Side-chain replacements in a minibinder against a tail sheath protein

The target is a tail sheath protein subtilisin-like domain-containing protein from a marine sediment metagenome, possibly one domain of it. The site comprises several β-strands and their adjoining loops.

Target sequence: MAKDVNLALITGAVDMAGTGAKGSVVDTEGGFWAMVRMLLGTCTGTTVVVSVAVQASIDGGSNYYHIGQFPILDESDDDIVIARPVYIPRPASGQTVTKVRLNTVVSSGSTPVVPVNRADLEPLVSLGIPAVDAELTEGVEKLV

Starting design, a helical minibinder of 75 residues: MDLEFFQSLMDRDKNGEITVDEAIEELREKYGDLPGFEEVMAQVRRANLDVEDTLYFFMSNYDPEAVFKLSLLNQ

In silico complex, binder last:
């Protein structure tokens, strides 16, 4: 049975519209592949464009760096699970954890609301998933 | 993927020497045969990403391990 480590980035509804950090910061050991999953709620607005990055800090939260970016979300992405594999770096010397967060990097449209009801960081115990397989990435990102 | 190529695009963008359209064409010339390339570029256009975010998004699709390396060098 895979260990169900509770690495929750979002545990109650968070609107991803509006630039900036969203949800919680998760502390992890780093040096492993993980799937970041977002469970979307009902999205609303007109001509909505929301782009969410996965970011990591290896220096205790002083600086955050991109480690992945989700496909663009719009008002038609209701009630789906979207996911993206990321490699979580090891913390820098002198740190014991890598901090992981979600950050909206682009948000536009008229009255955008993009709720995420749950987001999780799940370590991938089978590290054989090809990082360059765009079809696999797209399939995982559009699971419902 | 060729991290030096991506770093060159980043440097030229920082110097105002390249537009998003030009960066996309250089990506197409080098990587346009990758599966899903035009679908990825359609997302870039839909979101009106600048050069930096275009590169992070592109790498997230094809070489996600390298995203952190590029981000570290450019922040």
């Amino acid at each position: 049975m895979a260990k169900d480590v509770n690495l929750a980035l979002i545990t109650g509804a968070v609107d991803m519209a509006g630039t900036g950090a969203k949800g919680s910061v998760v502390d992890t050991e780093g040096g492993f592949w993980a799937m970041v999953r977002m469970l979307l709620g009902t999205c609303t607005g007109t001509t909505v464009v929301v782009s969410v990055a996965v970011q990591a800090s290896i220096d205790g939260g002083s600086n955050y760096y991109h480690i992945g970016q989700f496909p663009i979300l719009d008002e038609s992405d209701d009630d789906i699970v979207i996911a993206r594999p990321v490699y979580i770096p090891r913390p820098a010397s002198g740190q014991t954890v890598t901090k992981v967060r979600l950050n909206t990097v682009v948000s536009s449209g008229s009255t955008p609301v993009v709720p995420v009801n749950r987001a999780d960081l799940e370590p991938l115990v089978s590290l054989g998933i090809p990082a360059v397989d765009a079809e696999l990435t797209e399939g995982v990102e559009k699971l419902v | 993927m060729d991290l030096e190529f991506f770093q060159s695009l980043m440097d030229r963008d920082k110097n105002g020497e390249i537009t998003v359209d030009e960066a996309i064409e250089e990506l197409r010339e080098k990587y346009g045969d990758l599966p899903g390339f035009e679908e990825v570029m359609a997302q870039v256009r839909r979101a009106n990403l600048d050069v930096e975010d275009t590169l992070y998004f592109f790498m997230s699709n094809y070489d996600p391990e390298a995203v952190f390396k590029l981000s570290l060098l450019n922040q």

All structures and outcomes below come from comparing computed models of the complex, and none is measured. Each mutant is made from, and judged against, the best design so far, called the template.

The first mutant carries D53Q and F57V. Binder Asp53 only grazes target His66, Gln69, Val105 and Val106, while Phe57 rests against target Gln69 and Pro71. This form is predicted to grip the target far less tightly. No reliable pose emerges, though valine may be too short to cover the surface under the ring.

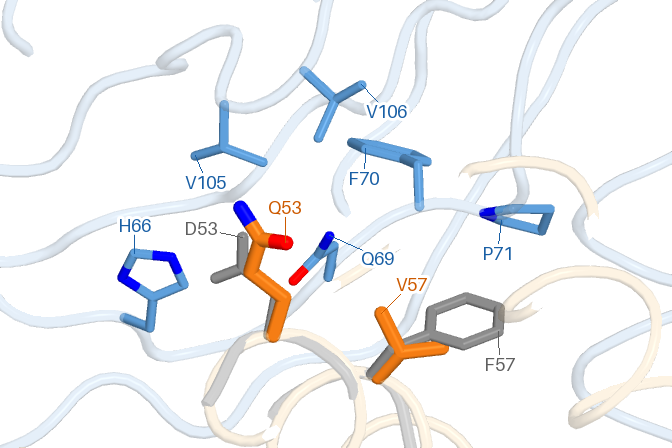
F57V and D53Q overlaid on the template pose near target Gln69, Pro71 and Val105, with old side chains gray, new ones orange and target residues blue. In every panel, a dashed line is a polar contact in that particular model; the description keeps to bonds found in a majority of the models.

R46M and V67W alter an arginine salt-bridged to target Asp74 and a valine lying against target His66 and Ile67. Given these replacements, the binder is expected to bind far worse. Its placement is uncertain; the lost charge pair or crowding by tryptophan could be responsible.

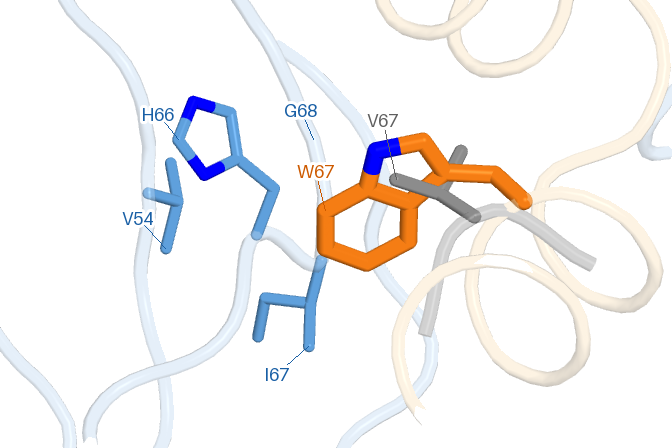
V67W overlaid on the template pose beside target His66, Ile67 and Gly68.

F57S and F68I replace the ring on target Gln69 and Pro71 and the ring nestled among target Ile58, Tyr65, Ile67 and Pro89. Following these changes, the binder is predicted to bind far less tightly. It adopts a different pose, with Ser57 hydrogen-bonded to target Tyr65 and Ile68 against target Trp33 and Pro85. One or both rings probably anchor the original arrangement.

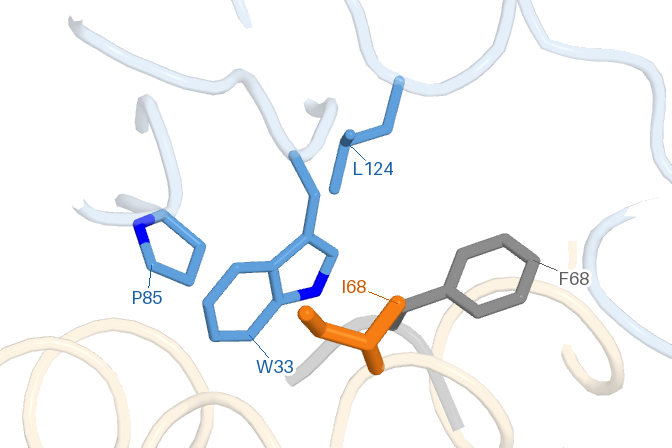
F68I near target Trp33 and Pro85, with the old binder laid onto the new pose.

Q43M, L49S and S60A are made together. Binder Gln43 and Ser60 hydrogen-bond to the target backbone at Ile72 and Gln69, respectively, and Leu49 brushes target Val106. Predicted affinity is greatly diminished, and no dependable pose results. Neither methionine nor alanine can supply those side-chain hydrogen bonds, which may contribute.

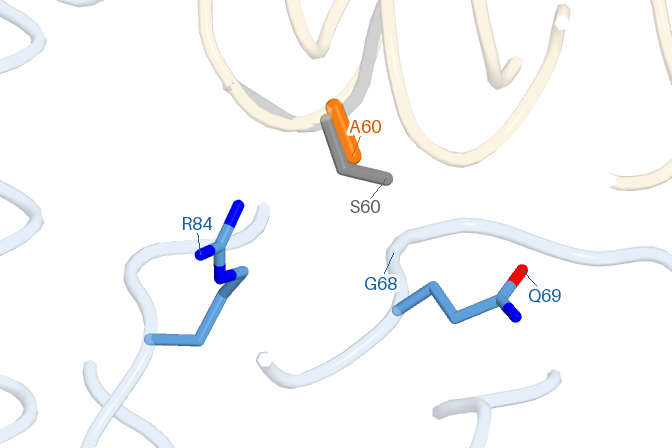
S60A overlaid on the template pose near target Gly68, Gln69 and Arg84.

D53A and Q75G change the peripheral Asp53 and the terminal glutamine, which leans on target Tyr65. This mutant's modelled binding falls far short of the template's. The pose is unresolved, and the modest contacts involved do not readily explain so large a loss.

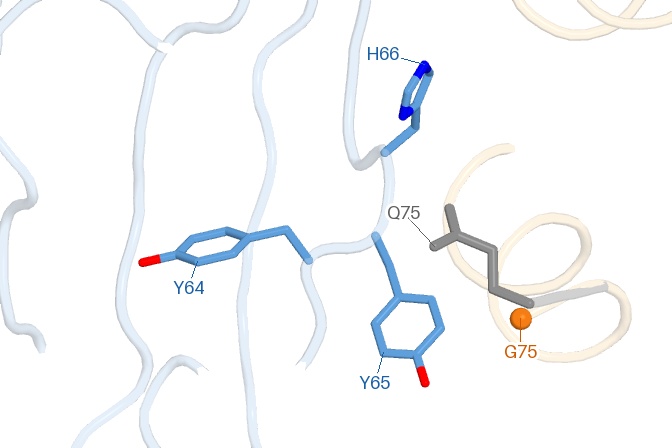
Q75G beside target Tyr64, Tyr65 and His66.

Y56S and E65I replace a tyrosine on target His66 and a glutamate lying along target Trp33 and Tyr87. When they are modelled, the complex is strongly destabilized and lacks a trustworthy geometry. Serine and the branched isoleucine may not reach the target rings as their predecessors do.

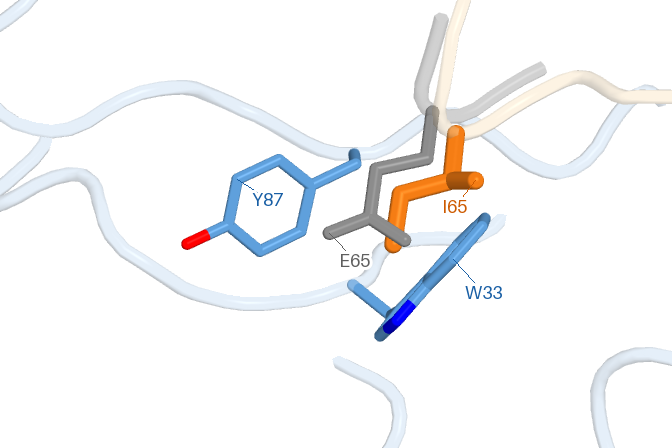
E65I beside target Trp33 and Tyr87.

D53V and S60L pair another change at the lightly engaged Asp53 with one at Ser60, which sits against target Gly68 and Gln69. This form is predicted to hold the target far less tightly. No clear pose is found. So close to the target backbone, leucine plausibly lacks room, and it has no hydroxyl to bond there.

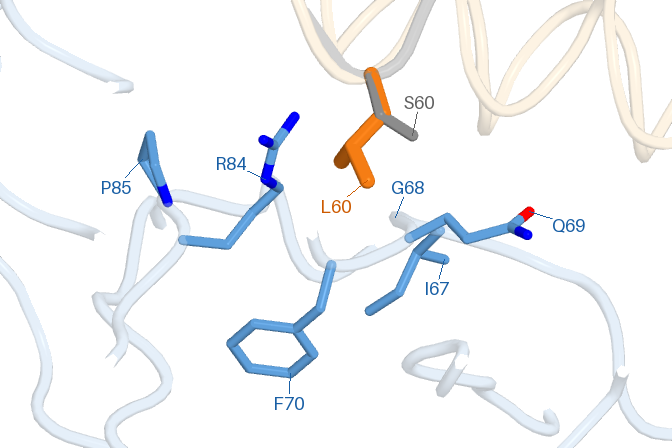
S60L overlaid on the template pose near target Gly68, Gln69 and Arg84.

Y62F and Q75N affect Tyr62, which has no persistent target contact, and Gln75, on target Tyr65. With these replacements, the binder is expected to bind far worse. Asn75 still touches target Tyr65 and Phe62 remains unengaged, so the contacts leave the result unexplained.

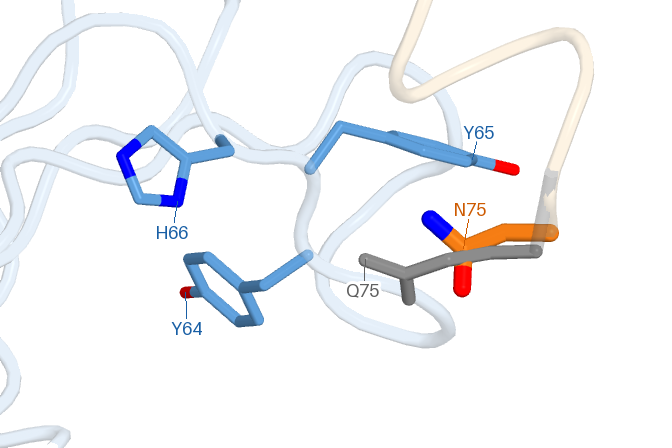
Q75N beside target Tyr64, Tyr65 and His66.

Y56W and Y62I enlarge the ring on target His66 and remove the ring of the unengaged Tyr62. After these changes, the binder is predicted to bind far less tightly, without a settled pose. The indole may fit poorly, or Tyr62 may support the binder's own fold.

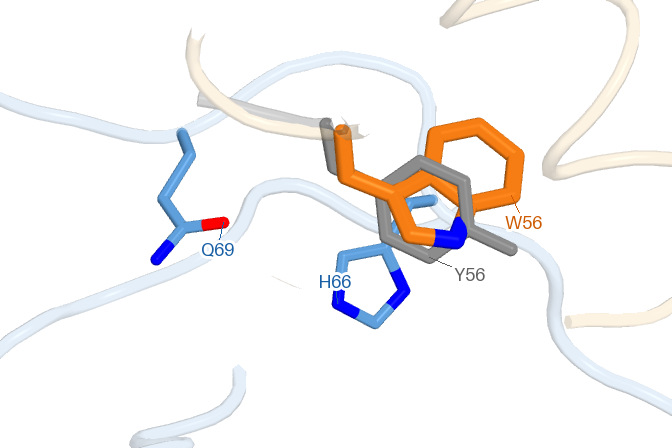
Y56W overlaid on the template pose near target His66 and Gln69.

N61Y and L72M replace an asparagine hydrogen-bonded to target Arg84 and a leucine on target Tyr65. Predicted affinity improves, and this mutant becomes the template. Tyr61 trades the hydrogen bond for packing against target Pro71 and Arg84, Met72 keeps the leucine's contact, and binder Phe57 now also reaches target Ile72. Aromatic rings pack well against proline and arginine, a plausible source of the gain, although neither replacement is tested alone.

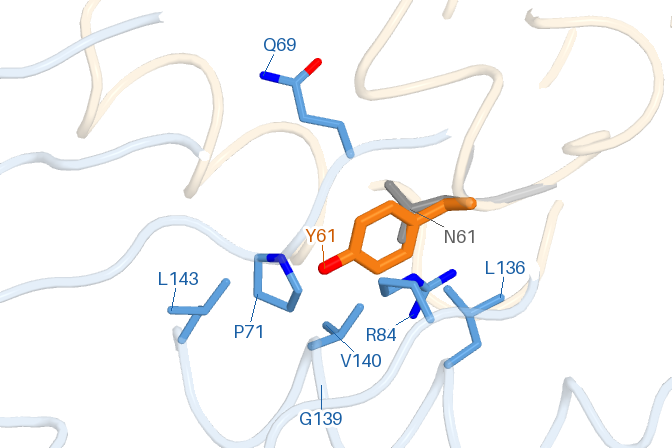
N61Y near target Pro71, Arg84 and Leu143.

R46I and Y56F remove the charge facing target Asp74 and the hydroxyl of the ring on target His66. In predicted binding, this mutant greatly underperforms the template. No reliable placement emerges; the missing salt bridge is a likely factor, but the hydroxyl may matter too.

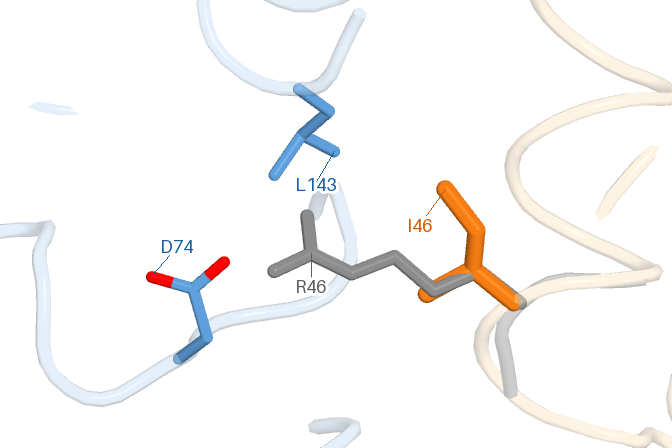
R46I overlaid on the template pose near target Asp74 and Leu143.

R46A and F57L change the same arginine and the ring now spanning target Gln69, Pro71 and Ile72. When they are modelled, the complex is greatly destabilized and its arrangement is uncertain. Alanine cannot pair with aspartate, and leucine probably covers less surface than a flat ring.

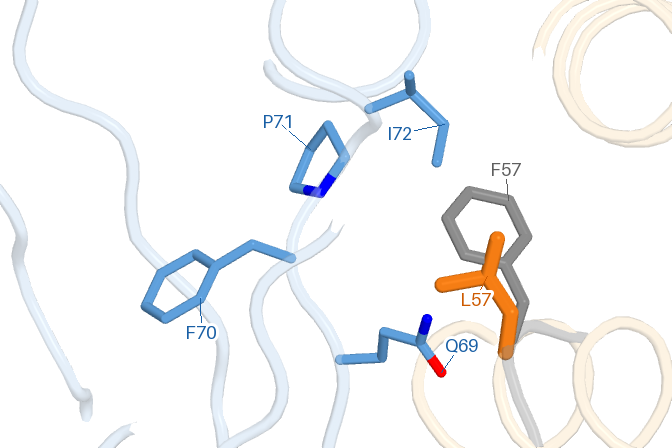
F57L overlaid on the template pose near target Gln69, Pro71 and Ile72.

R46S and E65D shorten the partner of target Asp74 and the side chain on target Trp33 and Tyr87. This form has a far weaker predicted grip and no well-defined pose. Because Asp65 keeps its charge, suspicion falls on its shorter reach or, again, the absent arginine.

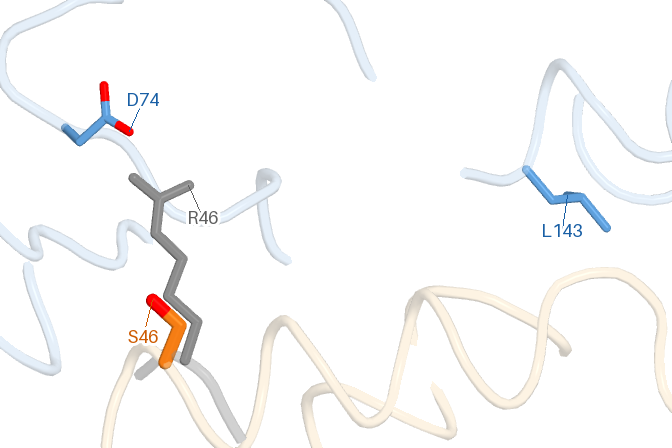
R46S near target Asp74 and Leu143.

D53H and Y61W replace an aspartate skimming target Gln69 and Val106 and the tyrosine on target Pro71 and Arg84. Given this pair, the binder is expected to bind better, and both replacements enter the template. His53 packs against target Val105. Trp61 keeps the tyrosine's contacts, adds target Val144 and bonds through its backbone to target Arg84. Target Pro71 now meets binder Gln43 instead of Phe57, and binder Ser60 loses its hydrogen bonds. The added packing of the rings may outweigh these losses.

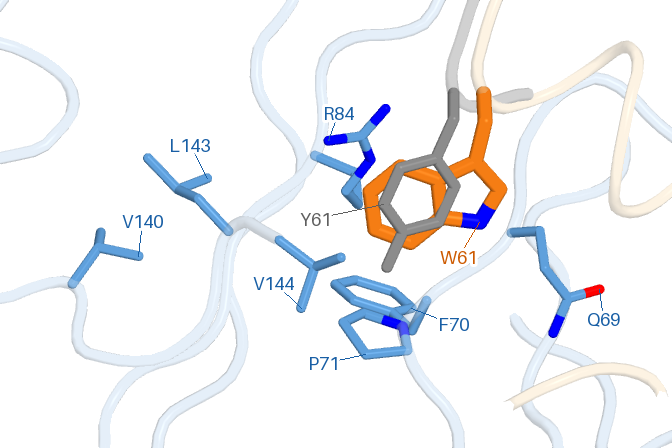
Y61W near target Pro71, Arg84 and Val144.

F57Y, W61Y and V67I alter the ring on target Gln69 and Ile72, the newly introduced tryptophan, and the valine on target His66 and Ile67. This mutant outperforms the template in predicted binding, and all three replacements are carried forward. Tyr57 regains target Pro71 and hydrogen-bonds to the backbone of target Ile72. Tyr61 leaves target Pro71 and lies against target Arg84, Leu143 and Val144, bonding to the Leu143 backbone. Binder Ile67 retains the valine's contacts.

Elsewhere, binder Val40 and Gln43 meet target Val144, Gln43 gives up its bond to target Ile72, and binder Arg46 approaches the like-charged target Lys142. Tyrosines that combine packing with bonds to exposed backbone may explain the net gain, but the three effects cannot be separated.

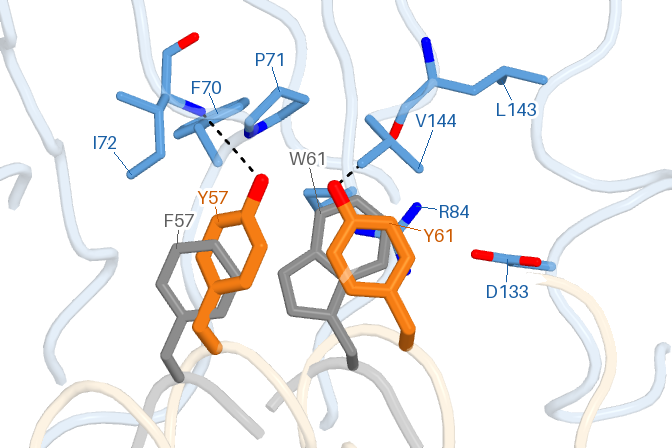
W61Y and F57Y near target Pro71, Ile72, Arg84, Leu143 and Val144.

Y56Q and F68W change the tyrosine on target His66 and the phenylalanine among target Ile58, Tyr65, Ile67 and Pro89. Following these replacements, the binder is predicted to bind far less tightly. It cannot be placed reliably; tryptophan may overfill the hydrophobic pocket, and position 56 again lacks its tyrosine.

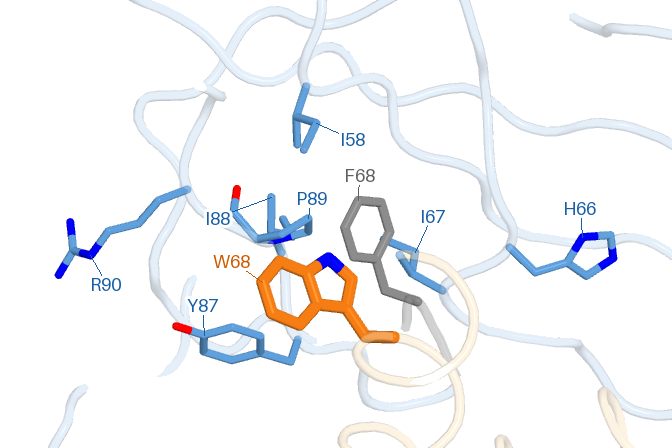
F68W overlaid on the template pose near target Ile58, Ile67 and Pro89.

Y56E, F68S and S71I alter the same two rings and a serine that touches target Tyr65 and bonds to the backbone of target His66. Predicted affinity is sharply diminished. Glu56 hydrogen-bonds to target His66, but Ser68 only skims target Tyr87 and Pro89, and Ile71 keeps only the contact with target Tyr65. Binder Arg46, Tyr57 and Ser60 also lose interactions. The new bond probably cannot offset an emptied pocket and lost backbone bonding.

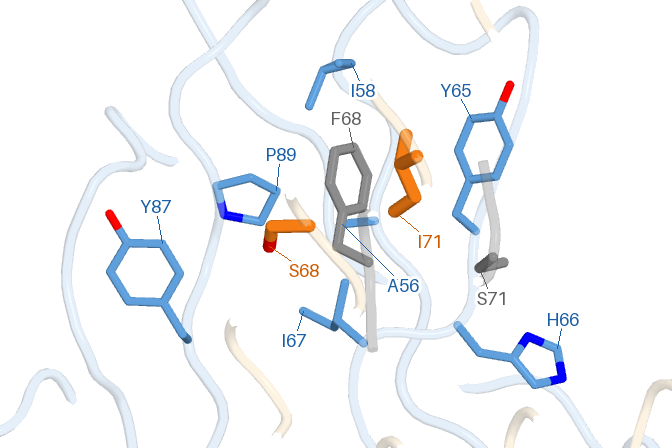
F68S and S71I near target Ile58, Tyr65, His66 and Pro89.

H53W and I67M replace the histidine on target Val105 and the isoleucine on target His66 and Ile67. When they are modelled, the stability of the complex is about the same, and the template is kept. Trp53 spreads over target His66, Gln69, Val105 and Val106, Met67 adds target Gly68, and binder Leu49 meets target Ile72 and Val106. Target Gln69 gains a hydrogen bond with the binder backbone at Tyr57 but loses the one from Ser60. Gains and losses may cancel; broader contact alone does not ensure a better prediction.

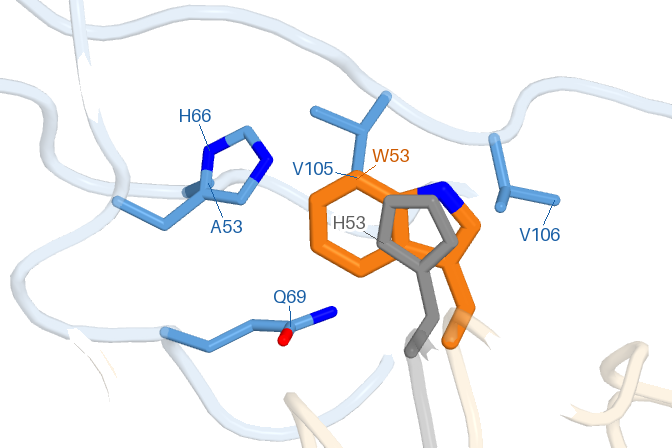
H53W near target His66, Gln69, Val105 and Val106.

The best design overall carries D53H, F57Y, N61Y, V67I and L72M, and is predicted to bind far better than the starting design, with a confidently modelled interface.

Final sequence: MDLEFFQSLMDRDKNGEITVDEAIEELREKYGDLPGFEEVMAQVRRANLDVEHTLYYFMSYYDPEAIFKLSMLNQ

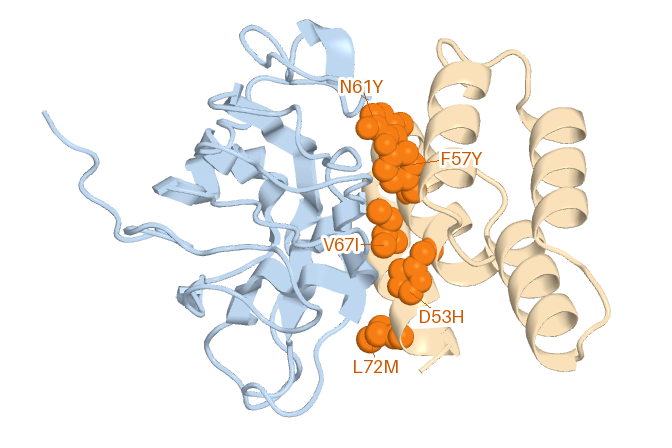
The final complex, with the target pale blue, the binder pale orange and side chains that differ from the start as orange spheres.

The predictions favor a binder that lays aromatic rings along the target's strands and hydrogen-bonds to exposed backbone. Because every mutant combines replacements, the preferences at single positions are inferences. The interface appears to rest on binder Phe68 in the pocket of target Ile58, Tyr65, Ile67 and Pro89, Tyr56 on target His66, Tyr57 over target Pro71 and Ile72, and Tyr61, or a tryptophan there, against target Arg84. Polar support comes from binder Arg46 opposite target Asp74 and from the small, backbone-bonding Ser60 and Ser71. Binder position 53 accommodates histidine or tryptophan, and position 67 valine, isoleucine or methionine.

The predictions disfavor designs that remove the charge at binder position 46 or the ring at 57, substitute Tyr56, resize Phe68, put tryptophan at 67, or place hydrophobic side chains at 60 or 71. Binder Tyr62, Glu65 and Gln75 are also best left alone, since every mutant altering them is predicted to bind far worse, although their individual roles are unresolved.